# Substitutions in a minibinder against the RNF128 PA domain

The target was the PA domain of the E3 ubiquitin-protein ligase RNF128 from Bos taurus.

Target sequence: SPLEPVAGVLVPPDGPGALNACNPHTNFTVPTVPGDWGSSVQVSWLALIQRGGGCTFADKIHLAYERGASGAVIFNFPGTRNEVIPMSHPGAGDIVAIMIGNLKGTKILQSI

Starting binder sequence: DKDDKSKYVRLRIILIVPGSKAPTDAEAQAMLADFRKLFADDAQVLGASVRRNPNGNPIMEFDLRFRV

The predicted pose of the binder on its target:
């Protein structure tokens, strides 16, 4: 059933050279958010990862999974069209993933 | 969308907007509107809202459905 969305704070890899998440030691600093009780709570998060860097989409998705992300949002190469590109999602054991256009990804990065 | 055979991904994306000065309510609503338009380009925006963390900076939430 179509049911509940995968939810989370969108978080890029730590460090400007790490956006592709191809380094197996890539880390994410997940912020907290105010809860309904007025206190800070841990929330689910989504990894924001750049396409490229010599590793596969599956590598990037697995790394995000290993770091505790609930999903992955991969943005396309600079200079590419601003299109959503369907990609195979490894459904068993890994997290949901989508690809978005570069302009959308870079706009998000500039704001968060 | 009578045809439920299409594949969809539902995401609720939360954006925490940092800054040294909190935006005004009008500025926060403008940011929300800008991102709503950005996401609507290739997703269905099912909901969009903004609230503030204790330092006044916006926390934006978007309920999105992507066709894959």
């Amino acid at each position: 059933s179509p049911l509940e969305p995968v939810a989370g704070v969108l978080v890029p890899p730590d460090g400007p050279g790490a956006l592709n998440a191809c380094n197996p030691h890539t880390n994410f600093t997940v912020p907290t958010v105010p809860g309904d009780w007025g206190s800070s709570v841990q929330v689910s998060w989504l990894a924001l990862i750049q396409r490229g860097g010599g590793c596969t989409f599956a590598d990037k998705i697995h790394l995000a999974y290993e770091r505790g992300a609930s999903g992955a949002v991969i943005f396309n190469f600079p200079g590419t069209r601003n299109e959503v590109i369907p990609m195979s999602h490894p459904g068993a054991g890994d997290i949901v993933a989508i690809m978005i256009g570069n302009l959308k990804g870079t706009k998000i990065l500039q704001s968060i | 969308d009578k045809d439920d055979k299409s594949k969809y991904v539902r995401l609720r994306i939360i954006l925490i907007v940092p800054g040294s000065k909190a935006p005004t309510d009008a500025e926060a609503q403008a940011m929300l509107a800008d991102f709503r338009k950005l996401f609507a380009d290739d997703a269905q925006v099912l909901g969009a809202s903004v609230r503030r963390n204790p330092n006044g900076n916006p926390i934006m939430e978007f309920d999105l459905r992507f066709r894959v």

All structures and outcomes described here came from computational prediction rather than from experiment.

## L38Q

The starting design served as the first baseline. Its helical residue L38, here replaced by glutamine, lay against target K104 and K107 and hydrogen-bonded to K104 through its backbone. Compared with the baseline, L38Q produced equivalent predicted binding. Q38 kept only the K107 contact, but a new salt bridge from binder D34 to target K107 may have offset the loss. The substitution was not retained.

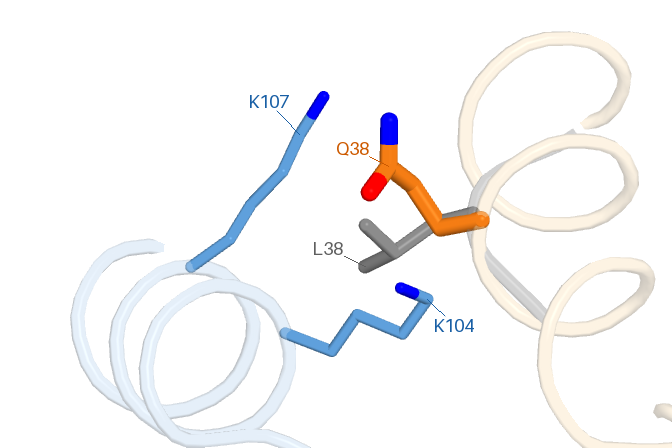
L38Q beside target K104 and K107, with the old side chain in gray, the new one in orange and target residues in blue. These views use one predicted model apiece and draw its polar contacts as dashes; only those that persist from model to model count as bonds in the text.

## R12L

R12, in the binder's first strand, rested on target P5 and A7 and formed backbone hydrogen bonds with target V6 and G8. With R12L, the predicted affinity stayed where it was, and the baseline stood. Leucine preserved the A7 contact and the hydrogen bonds, suggesting that strand pairing mattered more here than charge.

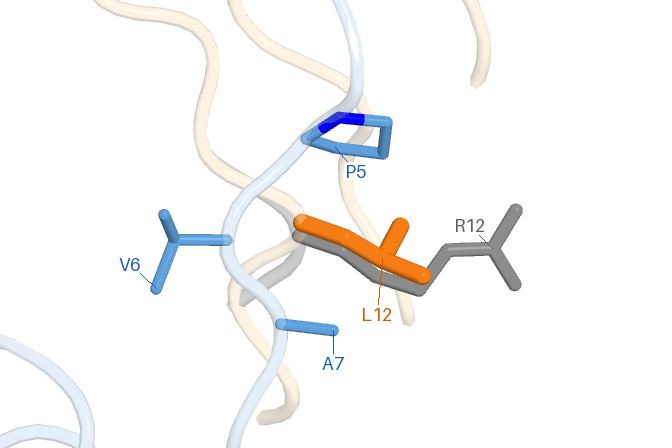
R12L with target P5, V6 and A7.

## K5P+R12L+F35Y

This candidate combined R12L with substitutions at binder K5, a loop residue without a stable target contact, and F35, a helical residue touching target K107, I108 and S111. The modelled hold on the target became tighter, and the candidate became the baseline.

Y35 kept the ring's packing and added hydrogen bonds to target S111 and the backbone of K107. Binder P5 found no stable partner, and L12 reproduced the arginine's contacts. The tyrosine hydroxyl offered a plausible explanation, although F35Y was never tested alone.

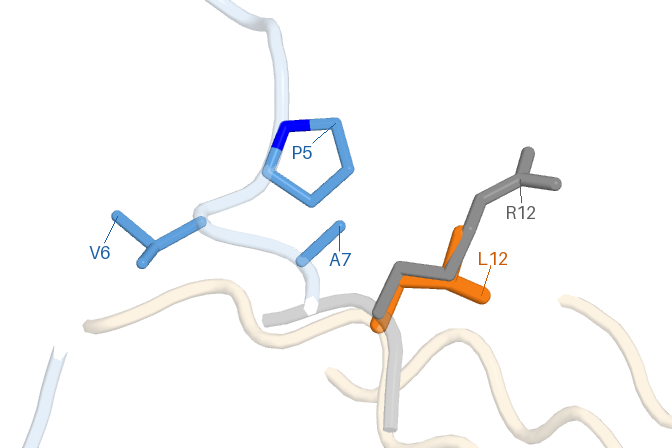
R12L in the combined candidate, with target P5, V6 and A7.

## K2L+R65I

Neither K2, near the binder's N-terminus, nor R65, in its third strand, had engaged the target consistently. Introduced together, K2L+R65I proved neutral for predicted binding and were set aside. L2 reached target S1 and I65 met target L3, while binder Y35 lost its packing against S111. Contacts at the end of the target chain may have been too peripheral to help.

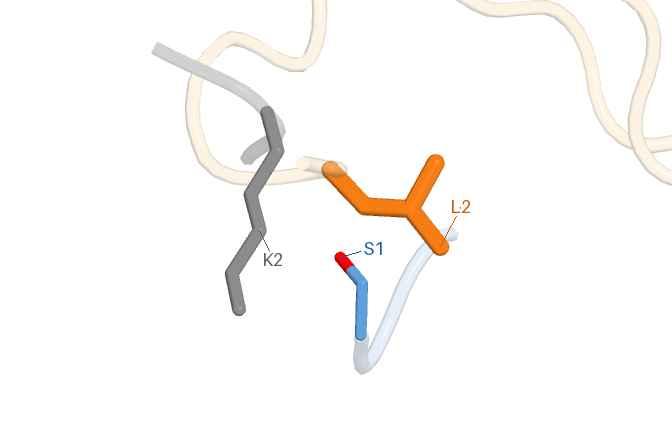
K2L near target S1, with the old binder superimposed on the new pose.

## V9A+M60F+R65I

Binder V9 sat against target V96 and I98, whereas M60 and R65 had no persistent partners. Relative to the baseline, V9A+M60F+R65I gave equivalent computed binding and was not kept. The smaller A9 only grazed V96 and I98, F60 remained unengaged, and I65 again touched target L3. The packing lost and gained was presumably minor or balanced.

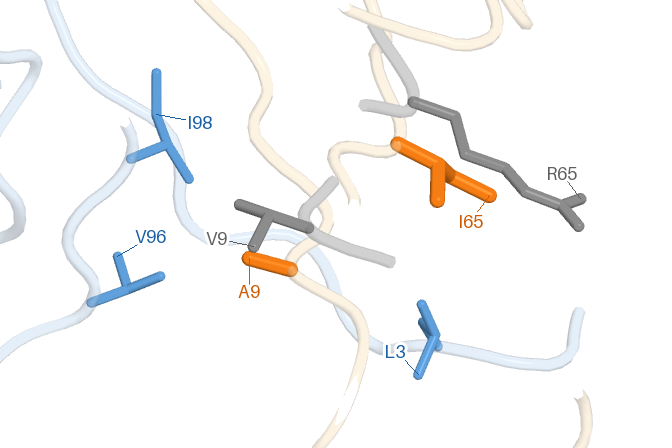
V9A and R65I with target L3, V96 and I98.

## V9A

Here the binder valine facing target V96 and I98 was shortened on its own. With V9A, the expected affinity remained about level, and the baseline kept valine. Alanine again scarcely reached either residue, so this hydrophobic contact appeared dispensable even without I65.

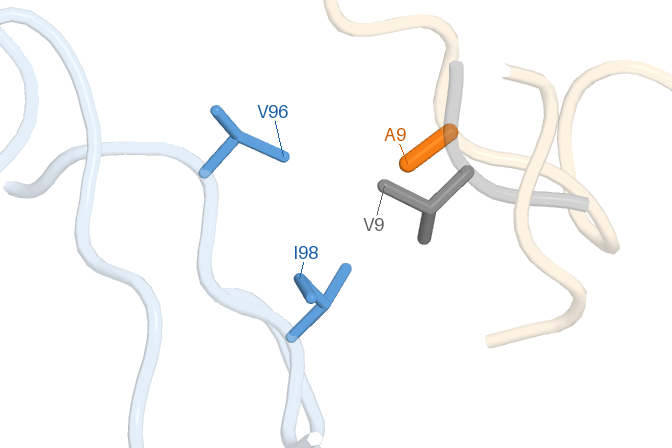
V9A with target V96 and I98.

## L15Y+D42I

Binder L15 nestled against target L10 and I112, while binder D42 touched target V84 and formed a salt bridge with K104. The predicted effect of L15Y+D42I was a looser hold, and the pair was discarded.

Y15 contacted target L109 in place of the leucine's partners. I42 lay against target N82, E83, V84 and I100 but could form no salt bridge. A poor fit of the bulkier ring, the lost charge pair, or both could have been responsible.

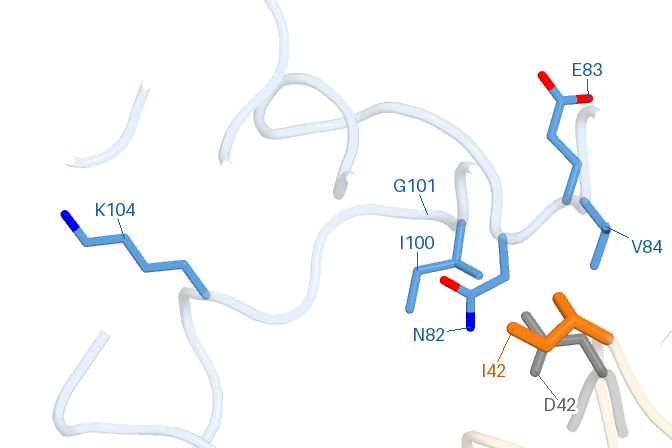
D42I with target N82, E83, V84, I100, G101 and K104.

## P5L+V17T+F39Q

In the baseline, binder P5 had no stable contact, V17 brushed target S111, and F39 packed against target K104 and I108. Introducing P5L+V17T+F39Q was a large setback for predicted binding, and none was retained.

The binder adopted a different pose, with L5 against target P31 and V43, T17 at target S1, and Q39 disengaged. Exchanging an aromatic ring for a polar amide may have removed an anchor of the helix, but its effect could not be separated from those of the other substitutions.

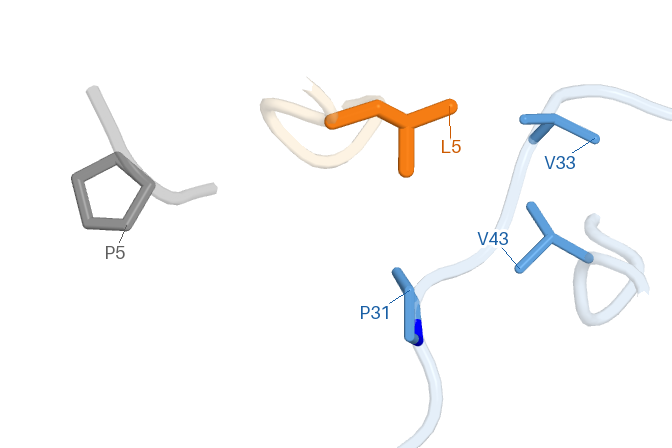
P5L with target P31, V33 and V43, the old binder superimposed on the new pose.

## D34E+D41Y+F66V

Binder D34 and D41 only skimmed target K107 and N82, respectively, and binder F66 rested on target V84 and I98. Against the baseline, D34E+D41Y+F66V yielded similar modelled binding and was not adopted. E34 formed a salt bridge with K107 and Y41 packed against N82, but V66 retained only I98. Gains along the helix may have cancelled losses in the strands.

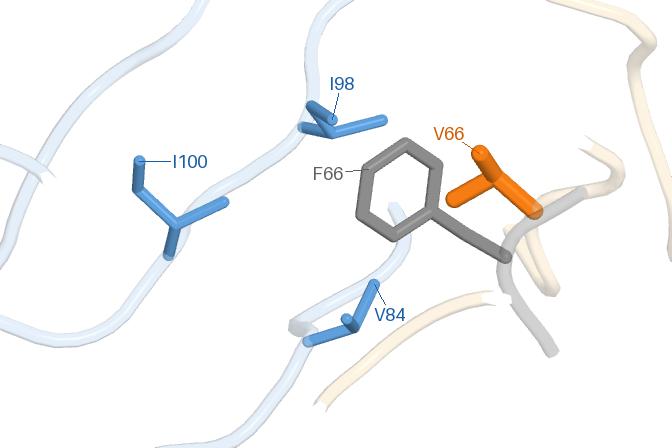
F66V with target V84, I98 and I100.

## K2L+D3S

K2 and D3 lay in the binder's N-terminal loop, without lasting target contacts. With K2L+D3S, the predicted affinity rose slightly, making this candidate the baseline. Neither new residue engaged the target, so their own contacts did not explain the gain. An indirect effect was possible, since binder D41 acquired a salt bridge to target K104, and both D41 and D42 now packed against that lysine.

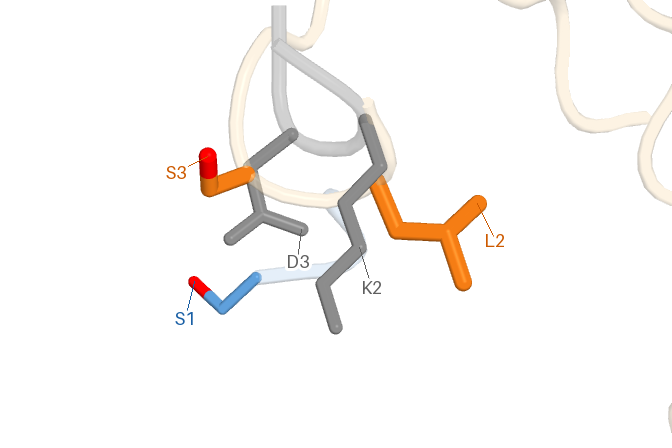
K2L and D3S with target S1, the old binder superimposed on the new pose.

## L12I+L38Y+D41Y

Binder L12 lay on target P5 and A7, L38 touched target K104 and K107, and D41 paired with K104. Under L12I+L38Y+D41Y, the computed hold loosened, and the baseline was unchanged.

I12 and Y38 kept their predecessors' partners, while Y41 gave up K104 for target N82. The lost salt bridge was a possible cause, as D41Y had been tolerated in an earlier combination whose baseline lacked that bridge. A cost from branching at position 12 or bulk at position 38 could not be excluded.

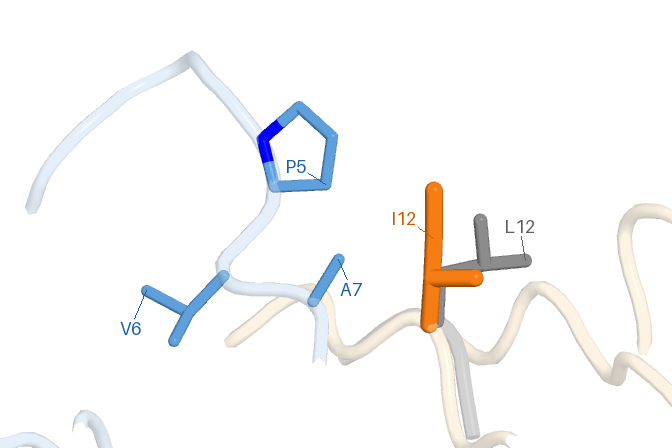
L12I with target P5, V6 and A7.

## L12F

This candidate placed a ring at binder L12, which packed against target P5 and A7 and paired with V6 and G8. L12F was a neutral change for predicted binding and was not carried forward. Phenylalanine maintained all these interactions, again consistent with a position that contributed mainly through its backbone.

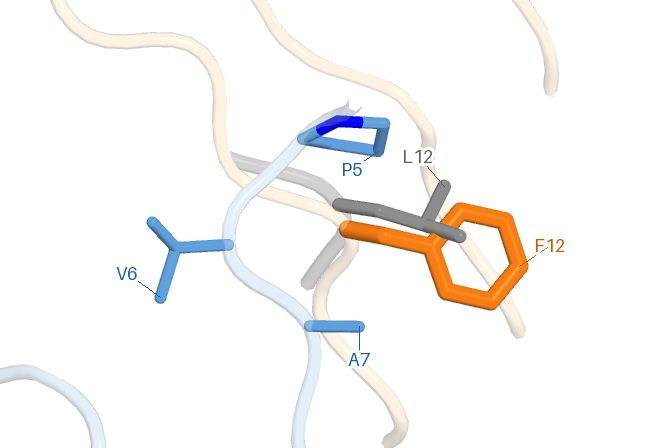
L12F with target P5, V6 and A7.

## L38M

Methionine replaced binder L38, which lay against target K104 and K107. Compared with the baseline, L38M produced tighter predicted binding, and the candidate became the baseline. M38 kept both lysine contacts and also reached target I108. Its flexible, unbranched side chain probably extended the hydrophobic packing to a residue that leucine, glutamine and tyrosine had not engaged.

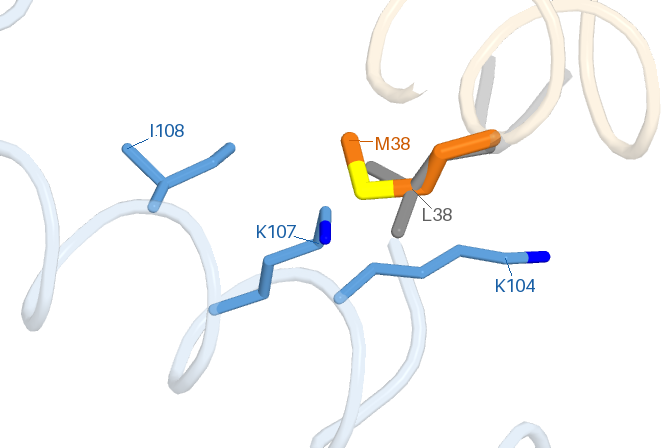
L38M with target K104, K107 and I108.

## D41E

Binder D41 both packed against target K104 and formed a salt bridge with it. With D41E, the modelled affinity held steady, and aspartate was kept. Glutamate made the same interactions, suggesting that the flexible lysine could accommodate either length of acidic side chain.

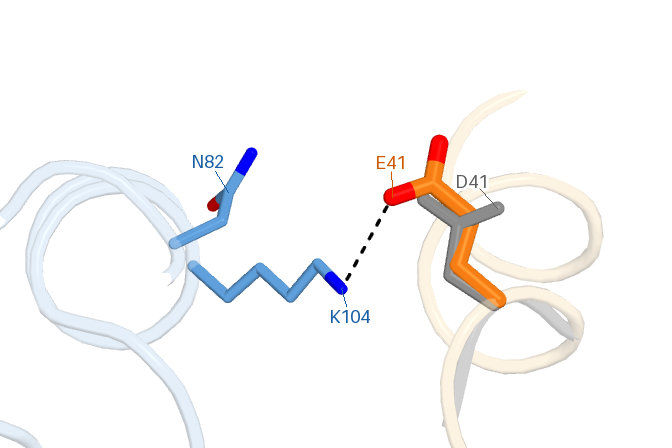
D41E with target N82 and K104.

## V9A+L64N+V68K

Binder V9 contacted target V96 and I98, while L64 and V68 had no regular partners on the target. V9A+L64N+V68K left the predicted hold neither tighter nor looser and was not adopted. A9 largely withdrew, and N64 and K68 remained unengaged. Binder L11 gained contacts with V96 and I98, perhaps compensating for the missing valine.

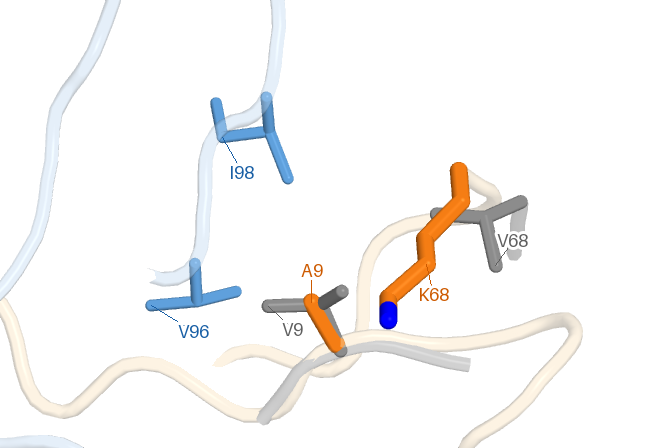
V9A and V68K with target V96 and I98.

## The final design: K2L+D3S+K5P+R12L+F35Y+L38M

The best design was the baseline established by L38M. Its predicted binding was far better than that of the starting design, and its interface was modelled with confidence.

Final binder sequence: DLSDPSKYVRLLIILIVPGSKAPTDAEAQAMLADYRKMFADDAQVLGASVRRNPNGNPIMEFDLRFRV

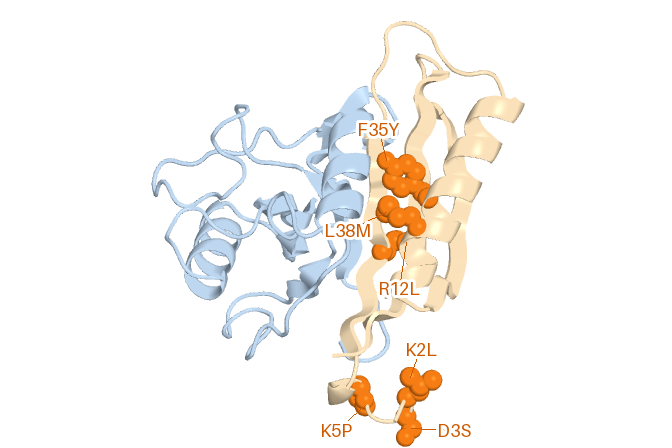
The final complex, with the target in pale blue, the binder in pale orange and side chains that differ from the start as orange spheres.

The predictions favored a binder that engaged this target through both a strand and a helix. In the strand, binder positions 10, 12 and 14 paired with the backbone of target V6, G8 and L10. Hydrophobic side chains at positions 11 and 13 to 16 covered target V6, V9, L10 and I112. Position 12 accepted arginine, leucine or phenylalanine, and position 9 tolerated alanine.

In the helix, the favored arrangement had tyrosine at binder position 35, hydrogen-bonded to target K107 and S111, with methionine at 38 and phenylalanine at 39 reaching target I108. Acidic residues at binder positions 34, 41 and 42 complemented target K107 and K104.

The predictions disfavored combinations that made binder position 39 polar, or that removed a salt bridge to target K104 while placing tyrosine at position 15 or 38, although none of these penalties was traced to a single substitution. Extra contacts with the target's N-terminus brought no evident benefit.